Q: What is the target, and where does the binder sit?

A: It is a chemotaxis phosphatase CheX-like domain-containing protein from a Marinimicrobia bacterium, possibly just one domain of it. The site spans several helices and neighbouring loops. All structures and binding outcomes here are computed predictions, not laboratory measurements.

Q: The target sequence is MILLGGKMETDRRKLLSEIFCDAVEKFAFMFGEPAEREDLSPVGSGYVDARMTFEGEMTGDIAIMVPDKMCMEIAANILGVNSDDEQAINLAIDSIKEVLNVTCGQVLTAIAGEEALFNLSIPEVSKLDASGWTKMLNKTETIGFLVDDYPVLLYFSLNE

The starting binder, a 72-residue minibinder and our first parent sequence, is MSREERLRTRLAYLIENLKILARFNNPNESAEFLIEIVKSLLKKALSSVDDEELEELAEEFREIFEKIKKRR

The two are predicted to dock like this:
């Protein structure tokens, strides 16, 4: 029982990591690798937290936390402009919401199967400071990455 | 991998994810942005390359887009 539960959690973390890294590569041509917590301590001042809930065969929430500048770079790469372009700045939040949305859809399909149905909330984005980042980094459910040298956190939790 | 292959792979990925999201519930406002991304990329790709695989992707997108519209 305990050994089987540990294997399921390890397999889930690997699955989440693969899905997320594939999403940032396909959306933004950015390349992510899992990273250890000591490589993810906050540096700089501004982060965003994008999160949503899902409800259906399973219920829970998923979130992605990234530096402000990364959101602008994602939008810029989608649009084919520089990250300081006004359009990239204006669409940075929509871009991270869409990455989250795609990640959520793929994770739920992988865990529950292609026949399962879910209601997804609209993603919500909020500002996150170094203290909030550290709290999220210390959660067991959080997976860390370096994506083109940006620190990134992915949070996934099922409600029982 | 060529620029064209990257674009095809990206388009196929985005269209597949649009199908997944449309299956779960009504598309949310974020799915509308994904639709616009796919439209923009398809226009650029089809205007510069005559490619059977891109035409097939465009047809797949039209099919899922029509399904989304009918649900509204």

The first step makes Y13→K and N17→Q in the binder's helix 1. Y13 rests against the target's A23, K26 and V102, N17 touches its V102, and both hydrogen-bond to its Q106. True or false: the variant is predicted to bind less tightly than the parent sequence.

A: True, far less tightly, and it has no reliable placement on the target. Trading an aromatic ring for a charge beside the target's K26 may be costly, but either mutation could be responsible.

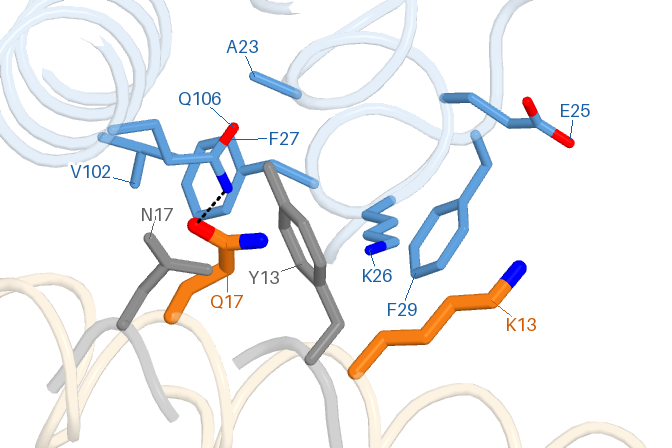
Y13→K and N17→Q near the target's K26, V102 and Q106, with old side chains gray, new ones orange and target residues blue. Dashes in these pictures mark polar contacts in a single prediction; the discussion ignores those that don't recur across predictions.

Q: The binder's loop residue N25 lies against the target's N119 and hydrogen-bonds to its L120 backbone. Which ranks higher in predicted binding, N25→L or the parent sequence?

A: The parent sequence, by a wide margin. The variant's position is uncertain. Leucine's side chain cannot hydrogen-bond, which probably suits this exposed backbone poorly.

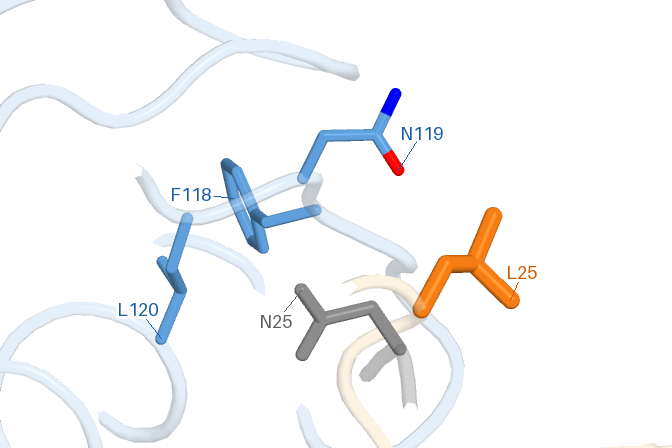
N25→L beside the target's F118, N119 and L120.

Q: In helix 1, I20 covers the target's G105, and R23 hydrogen-bonds to its E114 backbone. How do I20→E and R23→M together alter the modelled interaction?

A: It is greatly diminished, with no dependable binding geometry. One mutation puts a charge where a nonpolar side chain sat and the other removes a hydrogen-bond donor; either might matter.

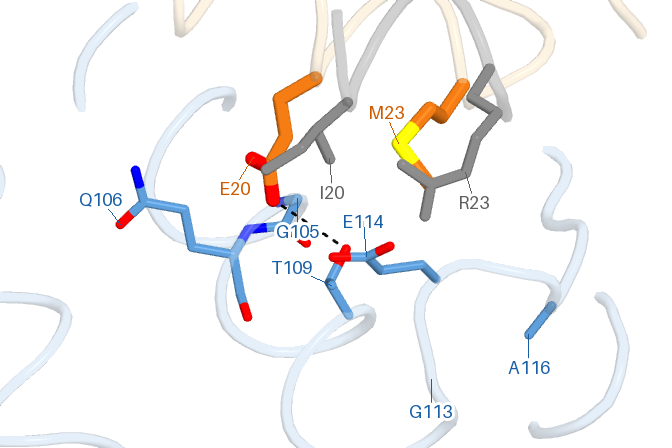
I20→E and R23→M near the target's G105, T109 and E114.

Q: S30, in helix 2, touches the target's N101. Is S30→A tolerated without loss of predicted affinity?

A: No, affinity is predicted to fall. Alanine only grazes the target's E98 and N101. A few contacts appear elsewhere, but the binder's R10 and N25 each lose a hydrogen bond. The hydroxyl may help seat the binder against polar N101.

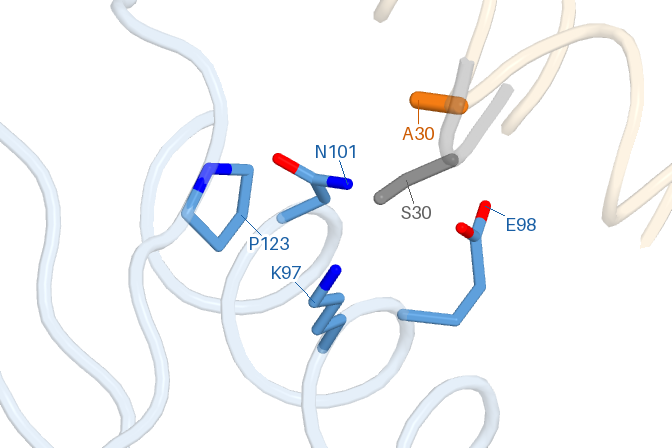
S30→A near the target's E98 and N101.

Q: Y13 is unchanged so far, and the binder's loop residue F24 nestles against the target's G105, F118 and L120. Should I expect Y13→W with F24→T to boost binding?

A: No, expect a decline. W13 adds contact with the target's F27 but lacks the Q106 hydrogen bond, while T24 reaches only L120. Shrinking the ring at 24 plausibly leaves a hydrophobic patch uncovered, though the mutations are not separated.

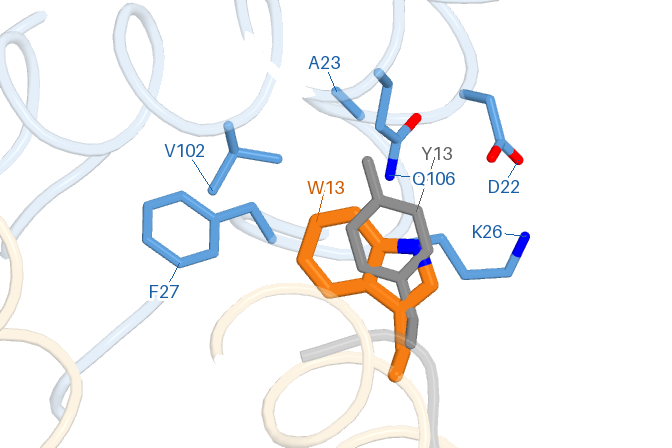
Y13→W among the target's A23, K26, F27 and V102.

Q: Next is N17→S alone, where the asparagine meets the target's V102 and Q106. True or false: predicted binding is weaker than the parent sequence's.

A: False, it is predicted to be tighter, and this becomes the parent sequence. Serine keeps the V102 contact and the Q106 hydrogen bond, although the binder's Y13 loses its own bond to Q106. A smaller polar group may fit more comfortably here.

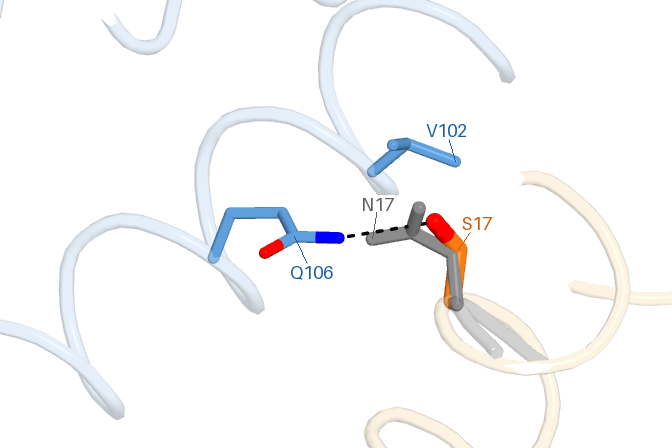
N17→S beside the target's V102 and Q106.

Q: In helix 1, R10 hydrogen-bonds to the backbone of the target's K26 and F27 and leans on its F29, while L21 touches its N101. Rank R10→E with L21→I against the parent sequence.

A: The parent sequence is predicted to bind far more strongly. E10 keeps only the F29 contact, and I21 scarcely reaches N101. Glutamate cannot donate hydrogen bonds to backbone carbonyls, a likely cost, though L21→I may contribute.

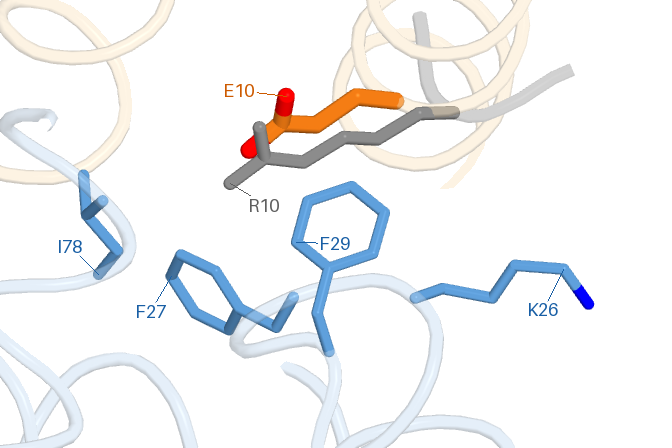
R10→E near the target's K26, F27 and F29.

Q: How does R10→H alone, replacing that same backbone-bonding arginine, alter the predicted interaction?

A: It is sharply diminished. Histidine touches the target's F29 but makes neither hydrogen bond, and new contacts from the binder's R6, I20 and F24 do not compensate. Arginine's reach and multiple donors appear important.

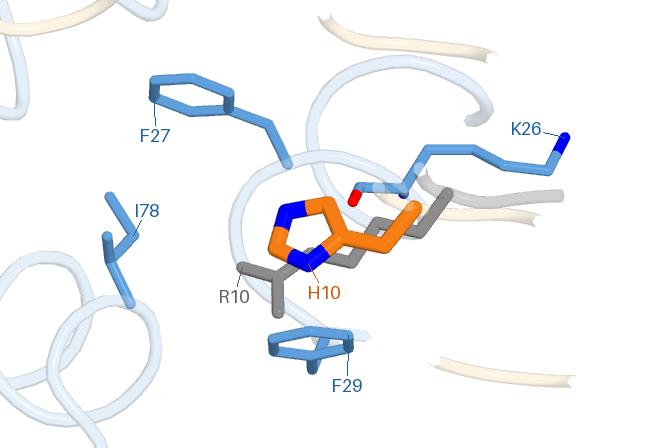
R10→H near the target's K26, F27 and F29.

Q: In the binder's loop, F24 now contacts the target's L108, L117, F118 and L120, while N26 has no stable partner. Are F24→W and N26→M tolerated together?

A: No, predicted affinity drops. W24 adds contact with the target's G105 and a hydrogen bond to its A116 backbone, and M26 reaches L120. However, the binder's R23 loses its bond to E114, and L34 its side contact with E98. The larger ring may displace its neighbours, but neither mutation is isolated.

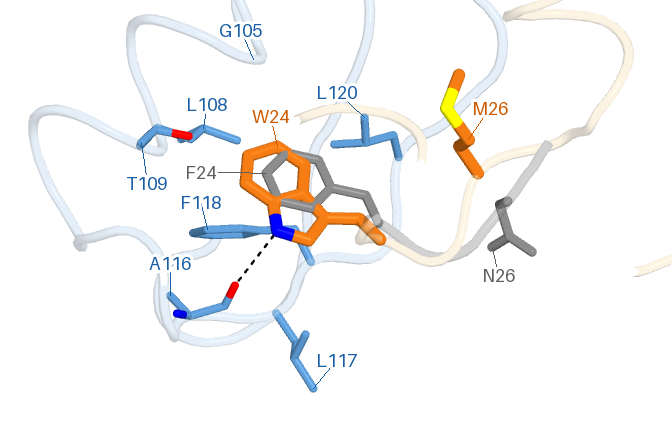
F24→W and N26→M near the target's L108, A116, F118 and L120.

Q: Neither the binder's N26 nor its L41, in helix 2, touches the target consistently. Should I expect N26→L with L41→A to boost binding?

A: Yes, a boost is likely, and both enter the parent sequence. L26 settles against the target's N101 and L120, the binder's L21 gains contact with V102, and A41 stays off the interface. Added nonpolar contact is a plausible reason, but the credit belongs to the pair.

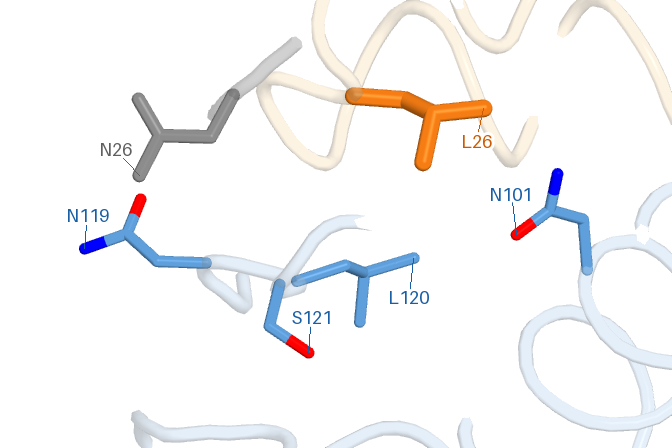
N26→L near the target's N101 and L120.

Q: The binder's L21 now touches the target's N101 and V102, and N25 hydrogen-bonds to its N119. True or false: L21→E with N25→R is predicted to bind less tightly.

A: True, much less, and no trustworthy arrangement emerges. Burying a charge near the target's V102 could be responsible, as could replacing the compact asparagine with long arginine.

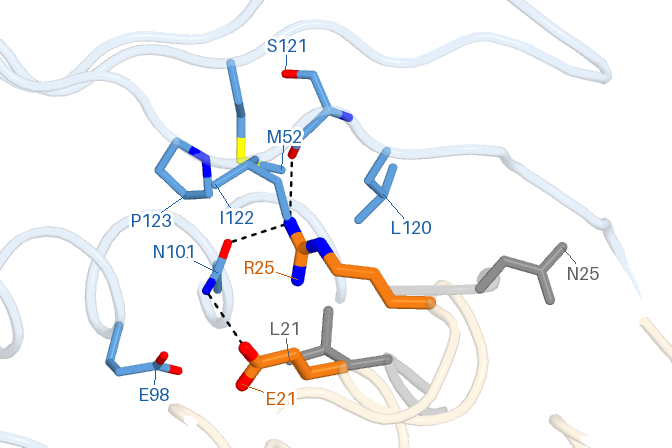
L21→E and N25→R near the target's E98, N101 and L120.

Q: R10 still bonds to the backbone of the target's K26 and F27, and touches its K26 and F29. How does R10→H rank against the current parent sequence?

A: The parent sequence is predicted to bind more strongly, though the gap is smaller than before. Histidine bonds to the K26 backbone and touches F27 and F29, so it seems to do only part of arginine's job.

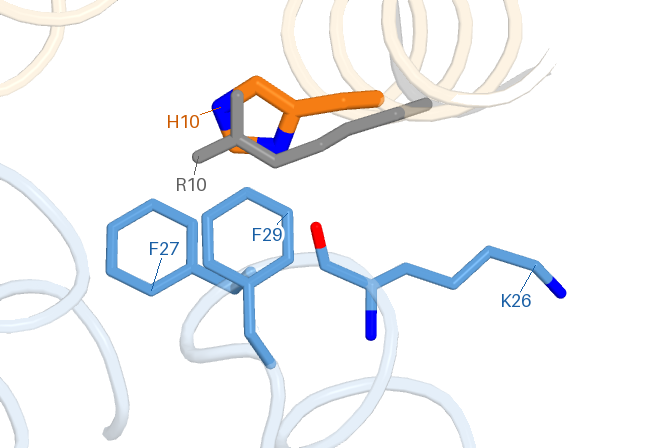
R10→H beside the target's K26, F27 and F29.

Q: A31, in helix 2, only brushes the target's E98. What does A31→I do to the modelled interaction?

A: It enhances it, and the mutation joins the parent sequence. Isoleucine also just brushes E98, so direct contact does not explain the gain. The binder's S30 gains hydrogen bonds to the target's N101, and N25 a backbone bond to L120, while L26 leaves N101. The extra bulk may reposition the loop and helix.

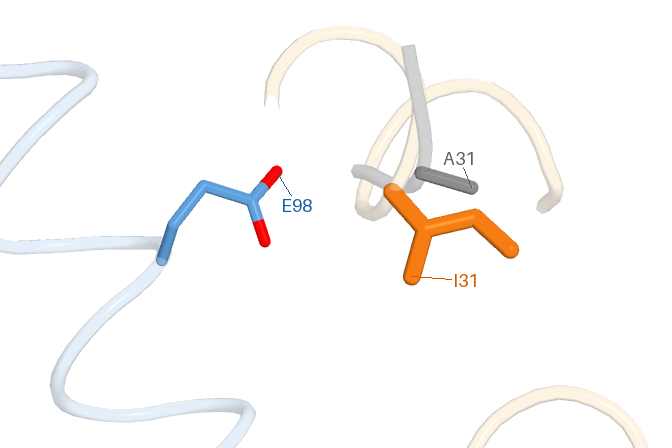
A31→I near the target's E98.

Q: E16, in helix 1, has no lasting target contact. Is E16→D tolerated?

A: Yes, with predicted affinity about unchanged, and the parent sequence stays. Aspartate keeps the charge and hardly meets the target's Q106, so there is probably little at stake.

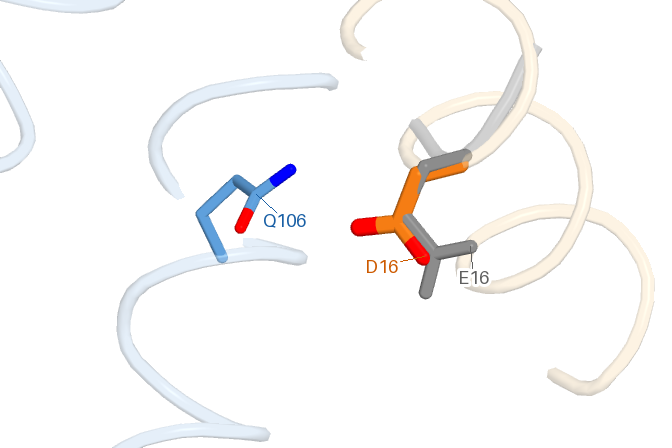
E16→D near the target's Q106.

Q: I37, in helix 2, sits against the target's F27 and I78, while the binder's loop residue V49 is off the interface. Should I expect a boost from I37→V with V49→L?

A: No, expect weaker binding. V37 keeps both partners and L49 has none. The binder's Y13 and R23 gain contacts, but L34 loses the target's F27 and S30 a bond to N101. Valine may fill the space less well, though an effect of V49→L cannot be excluded.

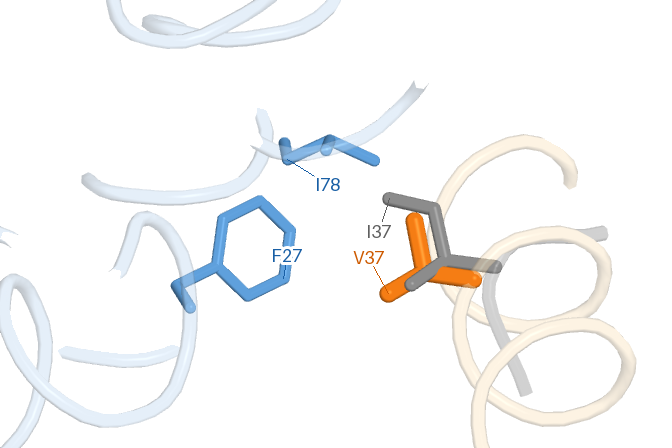
I37→V beside the target's F27 and I78.

Q: R62, in helix 3, makes no regular contact with the target. True or false: R62→E weakens predicted binding.

A: False, it is roughly equal, and the parent sequence is kept. Glutamate is also away from the target, which probably makes the charge reversal harmless. The binder's S30 loses a bond to N101 without evident cost.

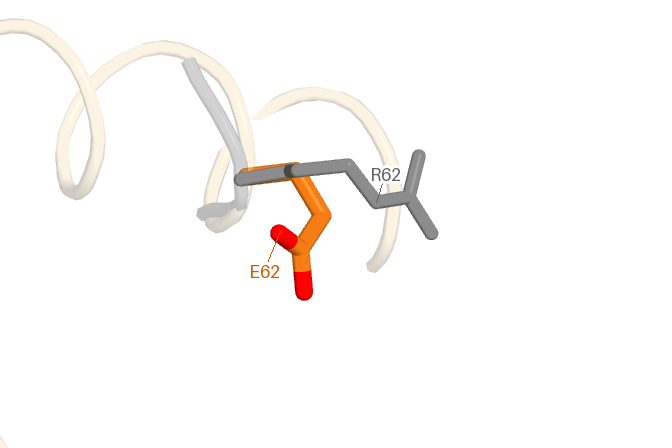
R62→E, with no target residue near enough to draw.

Q: L34, in helix 2, lies against the target's F27, E98 and V102, with a backbone hydrogen bond to E98. Which is predicted to bind more strongly, L34→F or the parent sequence?

A: Neither; they look equivalent, so leucine stays. Phenylalanine makes the same contacts, suggesting room for either hydrophobic shape.

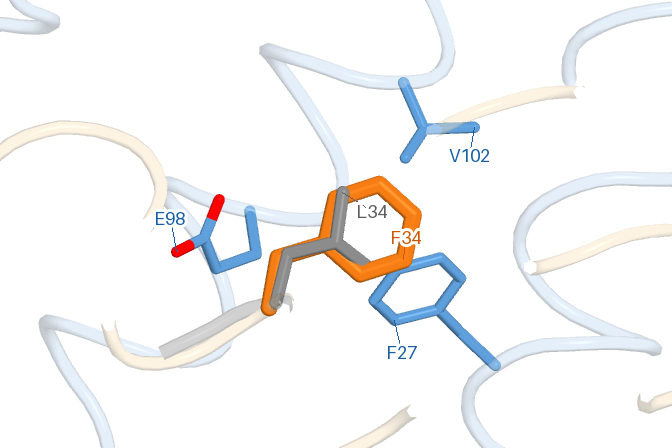
L34→F among the target's F27, E98 and V102.

Q: T9, in helix 1, now just skims the target's K26. How does T9→N alter the predicted interaction?

A: It leaves it essentially unaltered and is not carried forward. Asparagine skims K26 too, as suits a peripheral position. The binder's N25 loses backbone bonds while Y13, R23 and F24 gain contacts, changes that may offset each other.

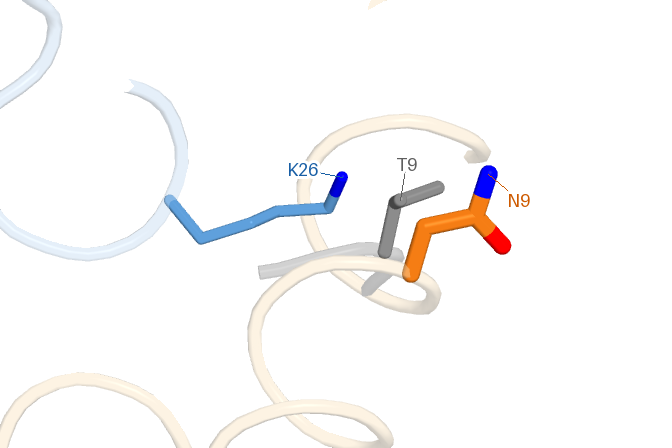
T9→N near the target's K26.

Q: Which design is best overall?

A: The one carrying N17→S, N26→L, A31→I and L41→A. It is predicted to bind far better than the start, with a confidently modelled interface. Its sequence is MSREERLRTRLAYLIESLKILARFNLPNESIEFLIEIVKSALKKALSSVDDEELEELAEEFREIFEKIKKRR

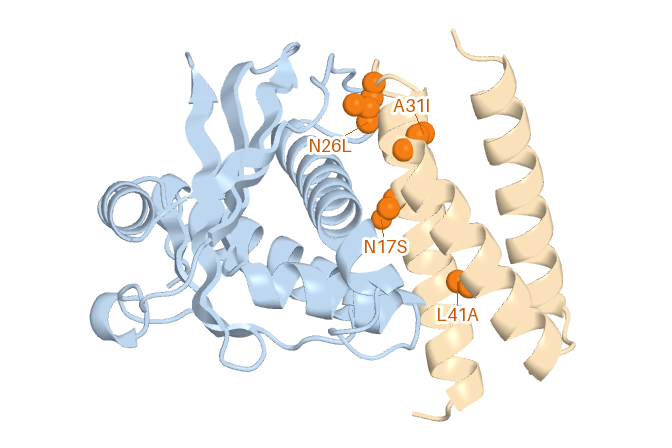
The final complex, with the target pale blue, the binder pale orange and side chains differing from the start as orange spheres.

Q: What does this target want from a binder?

A: The predictions favor arginine at binder position 10, bonding to the target's K26 and F27 backbone, and small polar residues at 17 and 30, facing its Q106 and N101. They favor asparagine at 25, along the target's F118 to L120, and isoleucine at 31, probably acting indirectly.

Nonpolar binder residues supply much of the rest: Y13, L14, L21, I37 and leucine or phenylalanine at 34 around the target's F27 and V102, I20 over its G105, F24 and L26 by its L120, and F33 against its L91 to E98. The predictions argue against histidine at 10, leucine at 25 and alanine at 30. Judging only from paired mutations, they also discourage glutamate at 10, charges at 13, 20 or 21, replacing R23, and resizing F24.